# Designing an antibody against an Armatimonadota anti-sigma factor antagonist

A phenylalanine stands near the C-terminus of this anti-sigma factor antagonist from Armatimonadota, in a short stretch shared with a tyrosine and two aspartates. The binder facing it is an antibody Fv. All structures and binding effects described here come from computation, not experiment.

Target: MNAAQLTVNNRPTDKGALIEAVGEVDLTTVGQLREPVLEAVNNGSKSAVIVDLSRVDFIDSAGLALLVEARKRLAPDARPLHILLTPGRQPERVLRLGRFDTIMNLAYDFADIA

Starting Fv: VH: EVQLQQSGAELVKPGASVKLSCTASGFDIAGYPMHWVKQRPEQGLEWIGRIVPSIGLTKYDPKFQGKATITADTSSNTAYLQLSSLTSEDTAVYYCARLGEDAYWGQGTTLTVSS VL: DIVLTQSQKFMSTSVGDRVSVTCKASQNIDDYFAWYQQKPGQSPKALIYSATNRESGVPDRFTGSGSGTDFTLTISNVQSEDLAEYFCQQSAAYPWTFGGGTKLEIK

In silico complex, binder last:
């Protein structure tokens, strides 16, 4: 049985800090995503945080909780949280079922991010 | 094999409307934003807009707001471009495309608007 | 709108040569950038995505380079079938825009 794997890269963009994840986000991997996400959140700038889940095949409640935590930390400074998604994949479905589209910005390509 | 098959050439009069189709095979359009692009010889390539077919979410170049309407039917795996109030400026080749990583273009549909 | 400028509209080269097609963006677009090839009478074909990544099936003689505002498509060992128009495209902001094209003639 293969363990869940996650690769995370982060870099600045004109629209904010971009955290790119590839693979699966679950209890065993979420720490790899948490560290760069919270680092971007805690940087004292007005820029957005962009979490790219478009190459993520699976996200569980641990991953969703991280996104909620990030959103809560960004809200006092009115800093946007954007989530990049691929249509029809599991992360999009669970985010829309959980009504995350009402509390954070869901995008389908980089140009959706204002 | 991924393929985007577009509807045949159209000859229409000014003021009419037309609906062009783009049917995908080898992939499910519900999983990809689908784009429409206009090409005229001296104007080059112009992006019209795109749709996220699974949820019907569209974006348009402001120049095509009111002119173009993009729709999709995931059950028939087909995207559509409707152009209204046609003028000679709408004479062009229209492409549907899946863009980004692993991009594919349809063969194009020639639209001629002639009085 | 982000303007993409391909300053050379026409280029002529010979089989076996190395040629470079350039594209300049009016503002920073990071690597949200692609190259397309359109042969006479055909639809565009994708060559490069994300500025530097070759699409599947594209020969390794096609190389994309650059980021930010200055981008280059290099064709090494040009072949007769490379006769085409080459377009750049940005996907960083709506509306997505294309360069004006560079027509490559093979002698």

Numbering runs sequentially along each chain. Binder residues are marked heavy-chain or light-chain, and unmarked residues belong to the target. Each mutant is compared with the parent, the best design so far.

## The aspartate pair and the proline loop

Is the light-chain Y32F, Y94F mutant predicted to be a stronger binder? Yes, stronger. Light-chain F32 keeps the packing on F110, while light-chain F94 gives up hydrogen bonds to D109 and D112 but lies against them and A111. Light-chain D30 gains a hydrogen bond to the D14 backbone as light-chain N28 loses its hold on D14. The rings seem sufficient here without their hydroxyls, and this mutant becomes the parent.

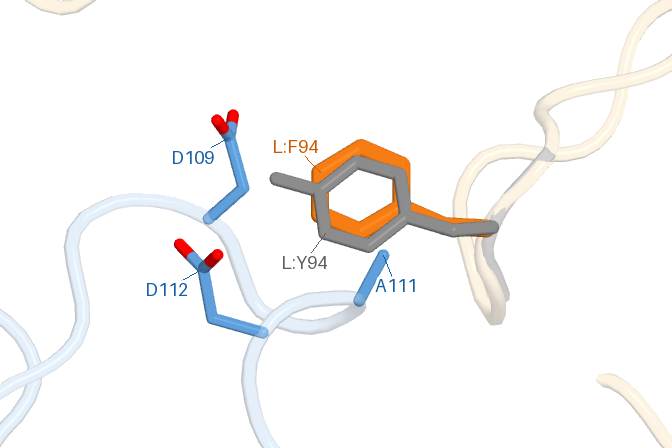
Light-chain Y94F beside D109, A111 and D112, with the old side chain gray, the new one orange and target residues blue. Here and below, any dashes link polar atoms that lie close in one sampled model; the discussion ignores those that don't recur across predictions.

Are heavy-chain G31Y and R50L favourable or unfavourable for predicted binding? Strongly unfavourable. No reliable pose emerges. In the parent, heavy-chain G31 only grazes T86 and P87, whereas heavy-chain R50 forms salt bridges with D109 and D112. Leucine cannot pair with these acids, a plausible cause, though the added tyrosine may also matter.

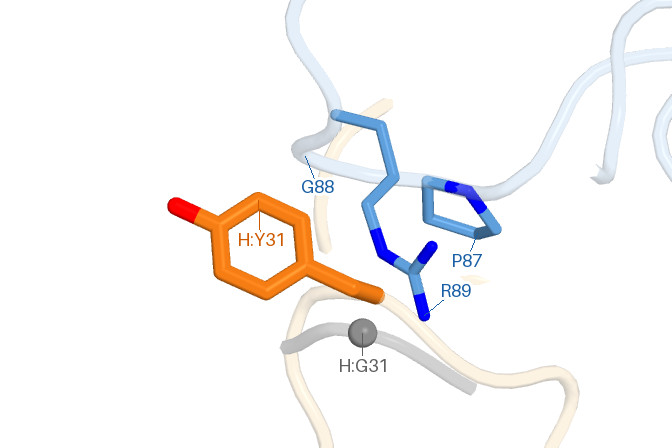
Heavy-chain G31Y, laid onto the parent's pose, near P87, G88 and R89.

Is the modelled binder improved by heavy-chain P33L and S54R with light-chain F94Y? It appears so. Heavy-chain L33 extends proline's packing on P87 to Y108. Where serine scarcely met the target, heavy-chain R54 lies along P87 and G88 and forms a salt bridge with E92. Light-chain Y94 regains a hydrogen bond to D109, while heavy-chain R50 now pairs only with D112. Longer reach may explain the gain, and all three mutations carry forward.

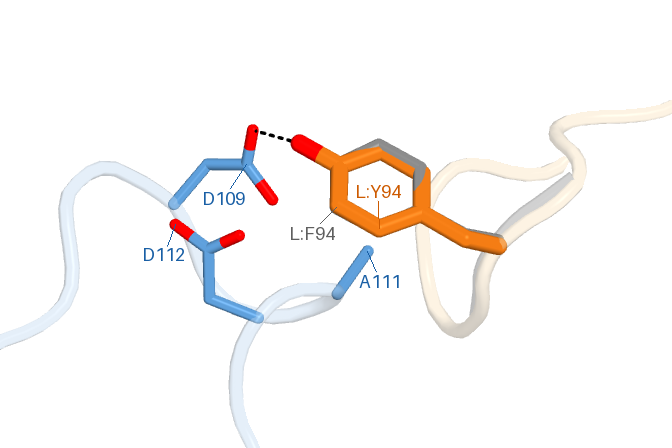
Light-chain F94Y beside D109, A111 and D112.

Do heavy-chain L33M and R54H with light-chain N28D make a stronger predicted binder? No, a weaker one. Heavy-chain M33 trades P87 for D109, and heavy-chain H54 replaces the E92 salt bridge with a hydrogen bond, probably a poorer match for a carboxylate. Light-chain residue 28 remains peripheral, while light-chain D30 leaves T13 and D14 to pair with R11.

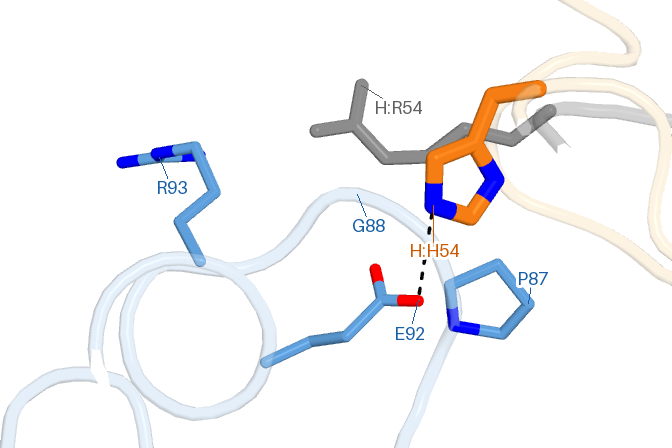
Heavy-chain R54H near P87, G88, E92 and R93.

## Around F110 and A111

Do heavy-chain R50L and V52L with light-chain A92H favour binding in the model? No, they are strongly unfavourable. Light-chain H92 keeps the backbone hydrogen bond to K15 and adds contacts with D14 and F110, and heavy-chain L52 still covers P87 and Y108. But heavy-chain L50 makes no lasting contact, and heavy-chain L33 and L57 lose their packing. Heavy-chain K59 takes over the D112 salt bridge, apparently without making up the loss.

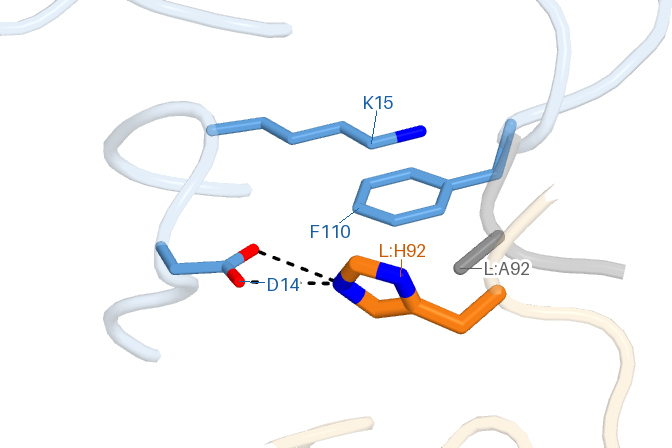
Light-chain A92H beside D14, K15 and F110.

Is the binder improved by heavy-chain V52I and light-chain Y94K? It appears not; predicted binding worsens sharply. Heavy-chain I52 keeps valine's partners, although heavy-chain L57 leaves Y108. Light-chain K94 forms a salt bridge with D112 but loses the D109 hydrogen bond and the packing on D112. A complementary charge may be a poor substitute for the ring.

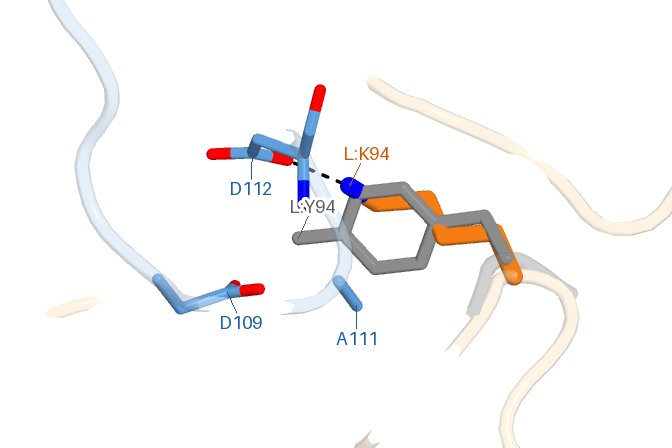
Light-chain Y94K beside D109, A111 and D112.

Is the heavy-chain Y32N, light-chain F32W mutant expected to bind more strongly? No, about as well. Heavy-chain residue 32 only brushes P87 either way, and light-chain W32 rests on F110 as phenylalanine did. Light-chain D30 loses its contacts with T13 and D14. The larger ring seems tolerated, but the parent stays.

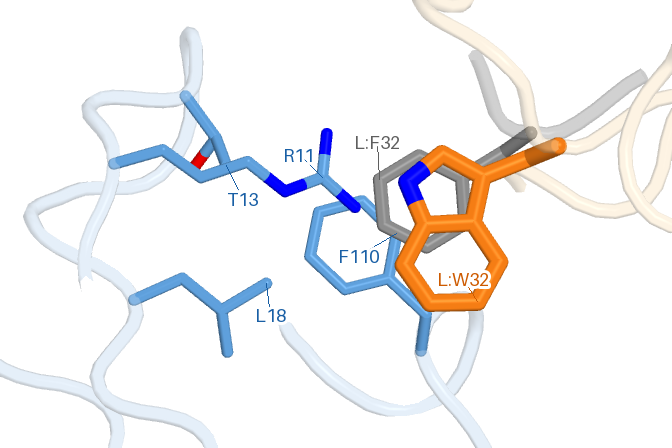
Light-chain F32W near R11, T13, L18 and F110.

Are light-chain A93G and Y94S computed to be favourable or unfavourable? Unfavourable. Light-chain residue 93 hardly meets A111 before or after. Light-chain S94 is too short to retain tyrosine's hydrogen bond and packing, and light-chain W96 hydrogen-bonds to D109 but leaves A111. Lost coverage is a likely cause, though glycine may also loosen the loop.

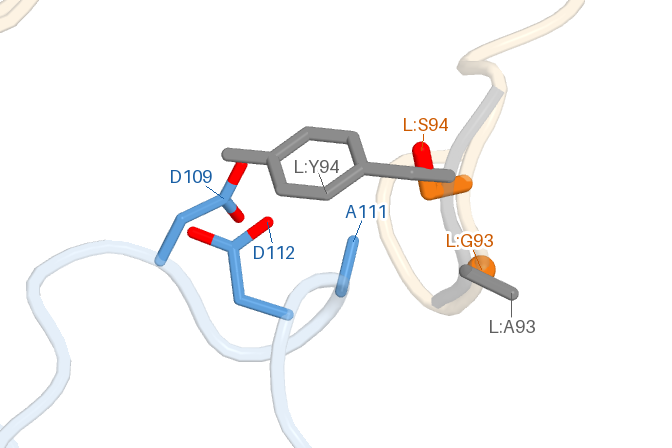
Light-chain Y94S and A93G near D109, A111 and D112.

## Y108 and the charged residues around the site

Is the modelled binder improved by heavy-chain G31F and I55W? It appears not; little changes. Heavy-chain F31 now reaches G88. Heavy-chain W55 keeps isoleucine's packing on Y108, spreads onto E92 and R96, and hydrogen-bonds to E92 and Y108. Heavy-chain L57 loses Y108, which may offset these additions. Neither mutation is kept.

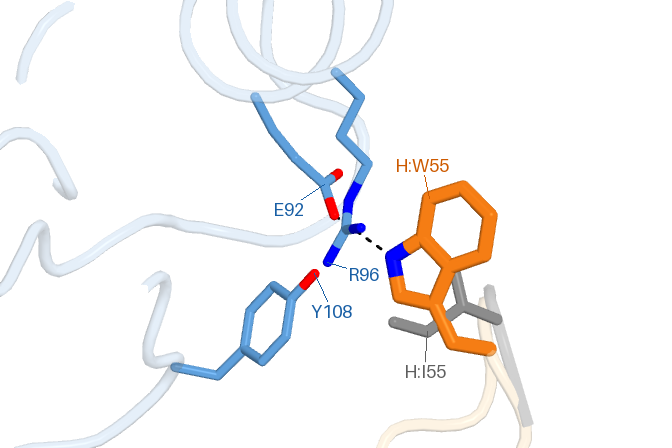
Heavy-chain I55W beside E92, R96 and Y108.

Is the heavy-chain L33M, R50L mutant a stronger predicted binder? No, far weaker, with no dependable pose. The replaced residues supplied packing on P87 and Y108 and a salt bridge to D112. Heavy-chain L33M allowed a pose earlier, whereas every mutant with heavy-chain R50L fares very badly. This implicates the arginine, although it is never replaced alone.

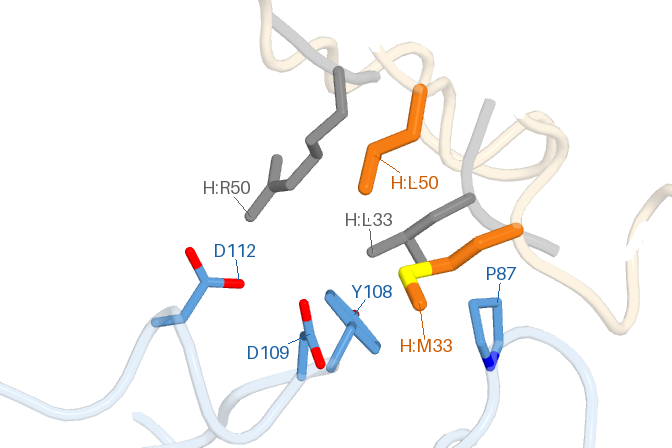
Heavy-chain L33M and R50L near P87, Y108, D109 and D112.

Are heavy-chain I55K and light-chain Y94F favourable for predicted binding? No, markedly unfavourable. Heavy-chain K55 abandons Y108 to pair with E92, bringing its positive charge near R96. Heavy-chain R54 loses E92, and heavy-chain L33 and L57 lose P87 and Y108 respectively. Light-chain F94 drops the D109 hydrogen bond, while heavy-chain R50 regains that acid. Since light-chain F94 belonged to an earlier improvement, the lysine is the likelier culprit.

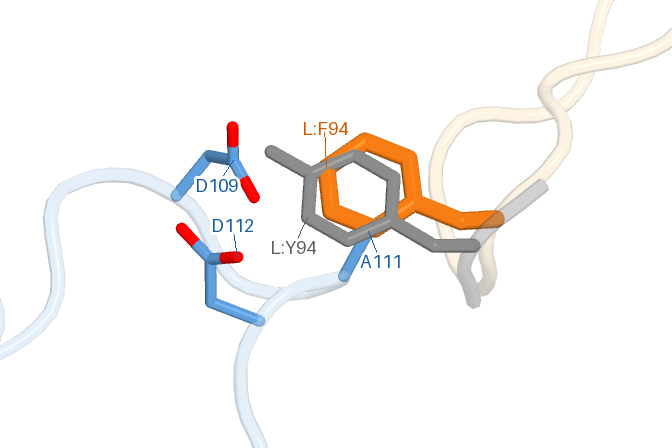
Light-chain Y94F beside D109, A111 and D112.

Is the binder improved by heavy-chain L33D and light-chain D31N? It appears not; predicted binding is much worse, and the pose is uncertain. Heavy-chain D33 would put an acid where leucine covered P87 and Y108, close to D109. Neutral light-chain N31 cannot keep the salt bridge to R11. Either change could be responsible.

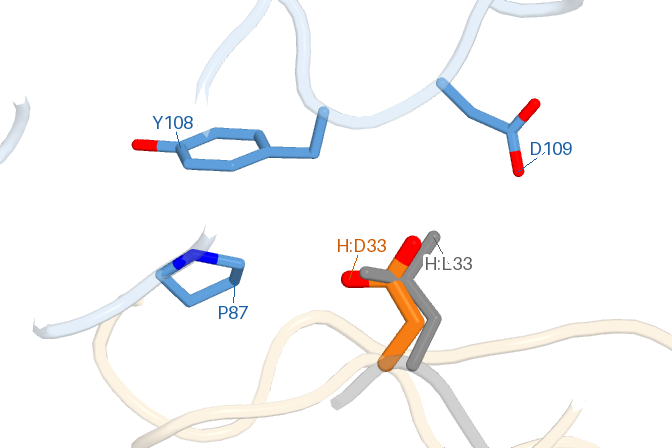
Heavy-chain L33D near P87, Y108 and D109.

Do heavy-chain L57R and light-chain F32D give a stronger binder in the model? No, a far weaker one that finds no convincing pose. The original side chains lie against Y108 and F110 respectively. Both mutations replace a nonpolar partner of an aromatic ring with a charged one, which probably makes these surfaces costly to bury.

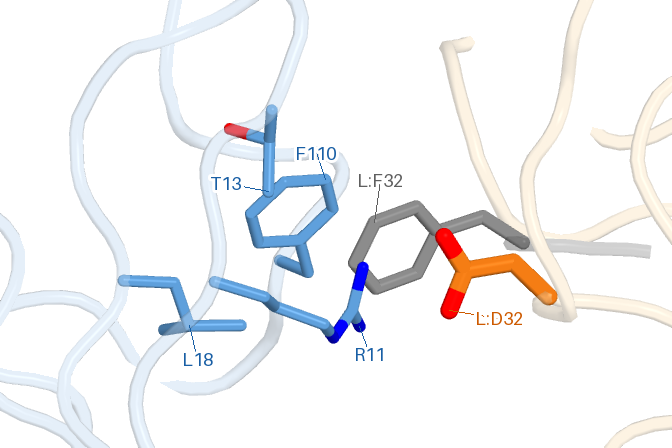
Light-chain F32D near R11, T13, L18 and F110.

## The light-chain CDR3 and its neighbours

Is heavy-chain L33V with light-chain N28T and Y94R predicted to be favourable or unfavourable? Unfavourable. The shorter heavy-chain V33 hardly reaches P87 or Y108, and heavy-chain R54 slips off P87. Light-chain T28 settles against D14 as light-chain D30 loses its hydrogen bond there. Light-chain R94 pairs with D112 and hydrogen-bonds to the A111 backbone but gives up D109. The new polar contacts apparently fail to repay these losses.

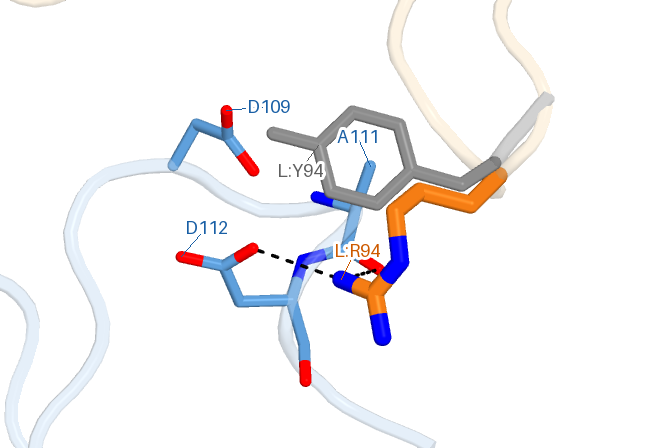
Light-chain Y94R beside D109, A111 and D112.

Is the modelled binder improved by light-chain A92Y and W96Y? It appears so. Light-chain Y92 retains alanine's backbone hydrogen bond to K15 and adds packing on K15 and F110. Light-chain Y96 gives up tryptophan's contact with A111 but hydrogen-bonds to D109, against which light-chain Y94 now also rests. Fuller coverage of F110 and a new donor for D109 seem to outweigh light-chain D30 losing its bond to D14. Both mutations enter the parent.

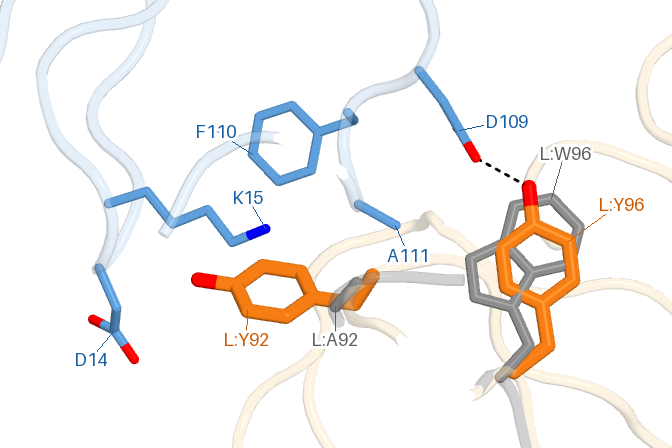
Light-chain A92Y and W96Y among D14, K15, D109, F110 and A111.

Is the light-chain F32L, Y96F mutant expected to be a stronger binder? No, it binds about as well in the model. Light-chain L32 still covers F110, but light-chain F96 loses the D109 hydrogen bond and only skims the target. Light-chain D31 also loses R11, and heavy-chain R54 leaves G88 and nears the like-charged R96. These losses do not explain the neutral result, but suggest that the hydroxyl and the R11 salt bridge are dispensable here. The parent is retained.

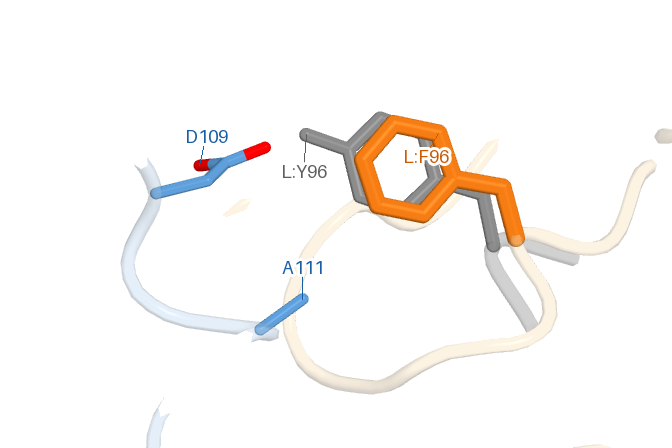
Light-chain Y96F beside D109 and A111.

Is heavy-chain L57F with light-chain Y92L and Y94D favourable or unfavourable for predicted binding? Strongly unfavourable. The pose shifts, and heavy-chain F57 leaves Y108 to brush D112. Light-chain L92 preserves tyrosine's contacts with K15 and F110. Light-chain D94, however, replaces a hydrogen-bonding ring with a negative charge beside D109 and D112, making repulsion a likely contributor.

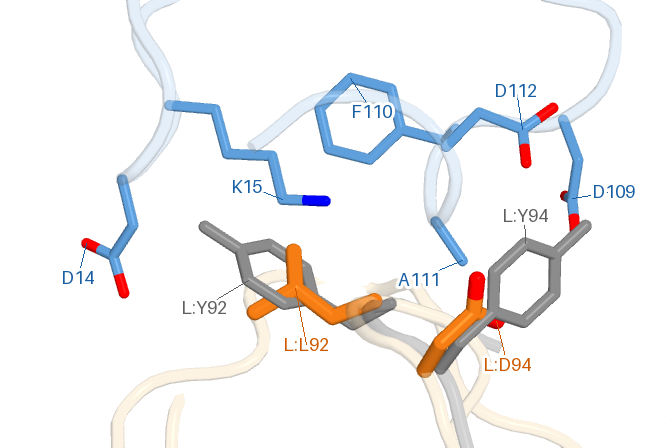
Light-chain Y92L and Y94D among D14, K15, D109, F110, A111 and D112.

## The whole interface

The best design carries heavy-chain P33L and S54R and light-chain Y32F, A92Y and W96Y. It is predicted to bind far better than the starting Fv, with a confidently modelled interface.

Final Fv: VH: EVQLQQSGAELVKPGASVKLSCTASGFDIAGYLMHWVKQRPEQGLEWIGRIVPRIGLTKYDPKFQGKATITADTSSNTAYLQLSSLTSEDTAVYYCARLGEDAYWGQGTTLTVSS VL: DIVLTQSQKFMSTSVGDRVSVTCKASQNIDDFFAWYQQKPGQSPKALIYSATNRESGVPDRFTGSGSGTDFTLTISNVQSEDLAEYFCQQSYAYPYTFGGGTKLEIK

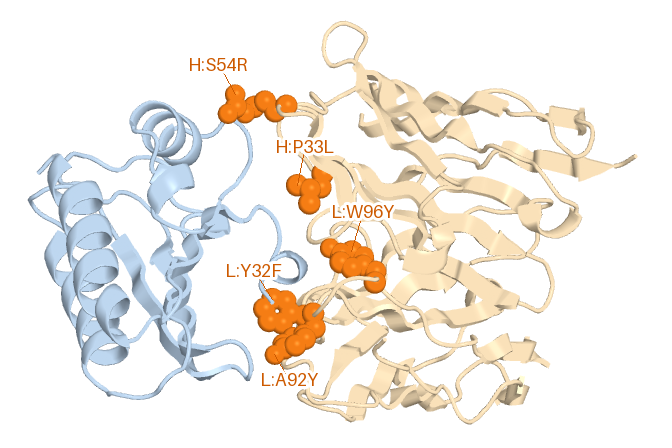
The final complex, with the target pale blue, the binder pale orange and side chains that differ from the start as orange spheres.

The predictions favour nonpolar cover for P87 and Y108 from heavy-chain L33, V52, I55 and L57, with heavy-chain R54 reaching E92. On F110, they favour a hydrophobic residue at light-chain position 32, where phenylalanine, tryptophan and leucine all appear workable, alongside light-chain Y92.

At D109 and D112, they favour heavy-chain R50 together with aromatic rings at light-chain positions 94 and 96. The best design uses tyrosine at both, though phenylalanine can be tolerated. Salt bridges from heavy-chain E101 to R55 and light-chain D31 to R11 complete the interface, although the first is untested and the second may be optional.

The predictions argue against removing heavy-chain R50, shrinking or charging light-chain residue 94, and placing charges on the partners of Y108 and F110. Because the mutations always come in groups, these preferences are inferences, best supported where a pattern recurs.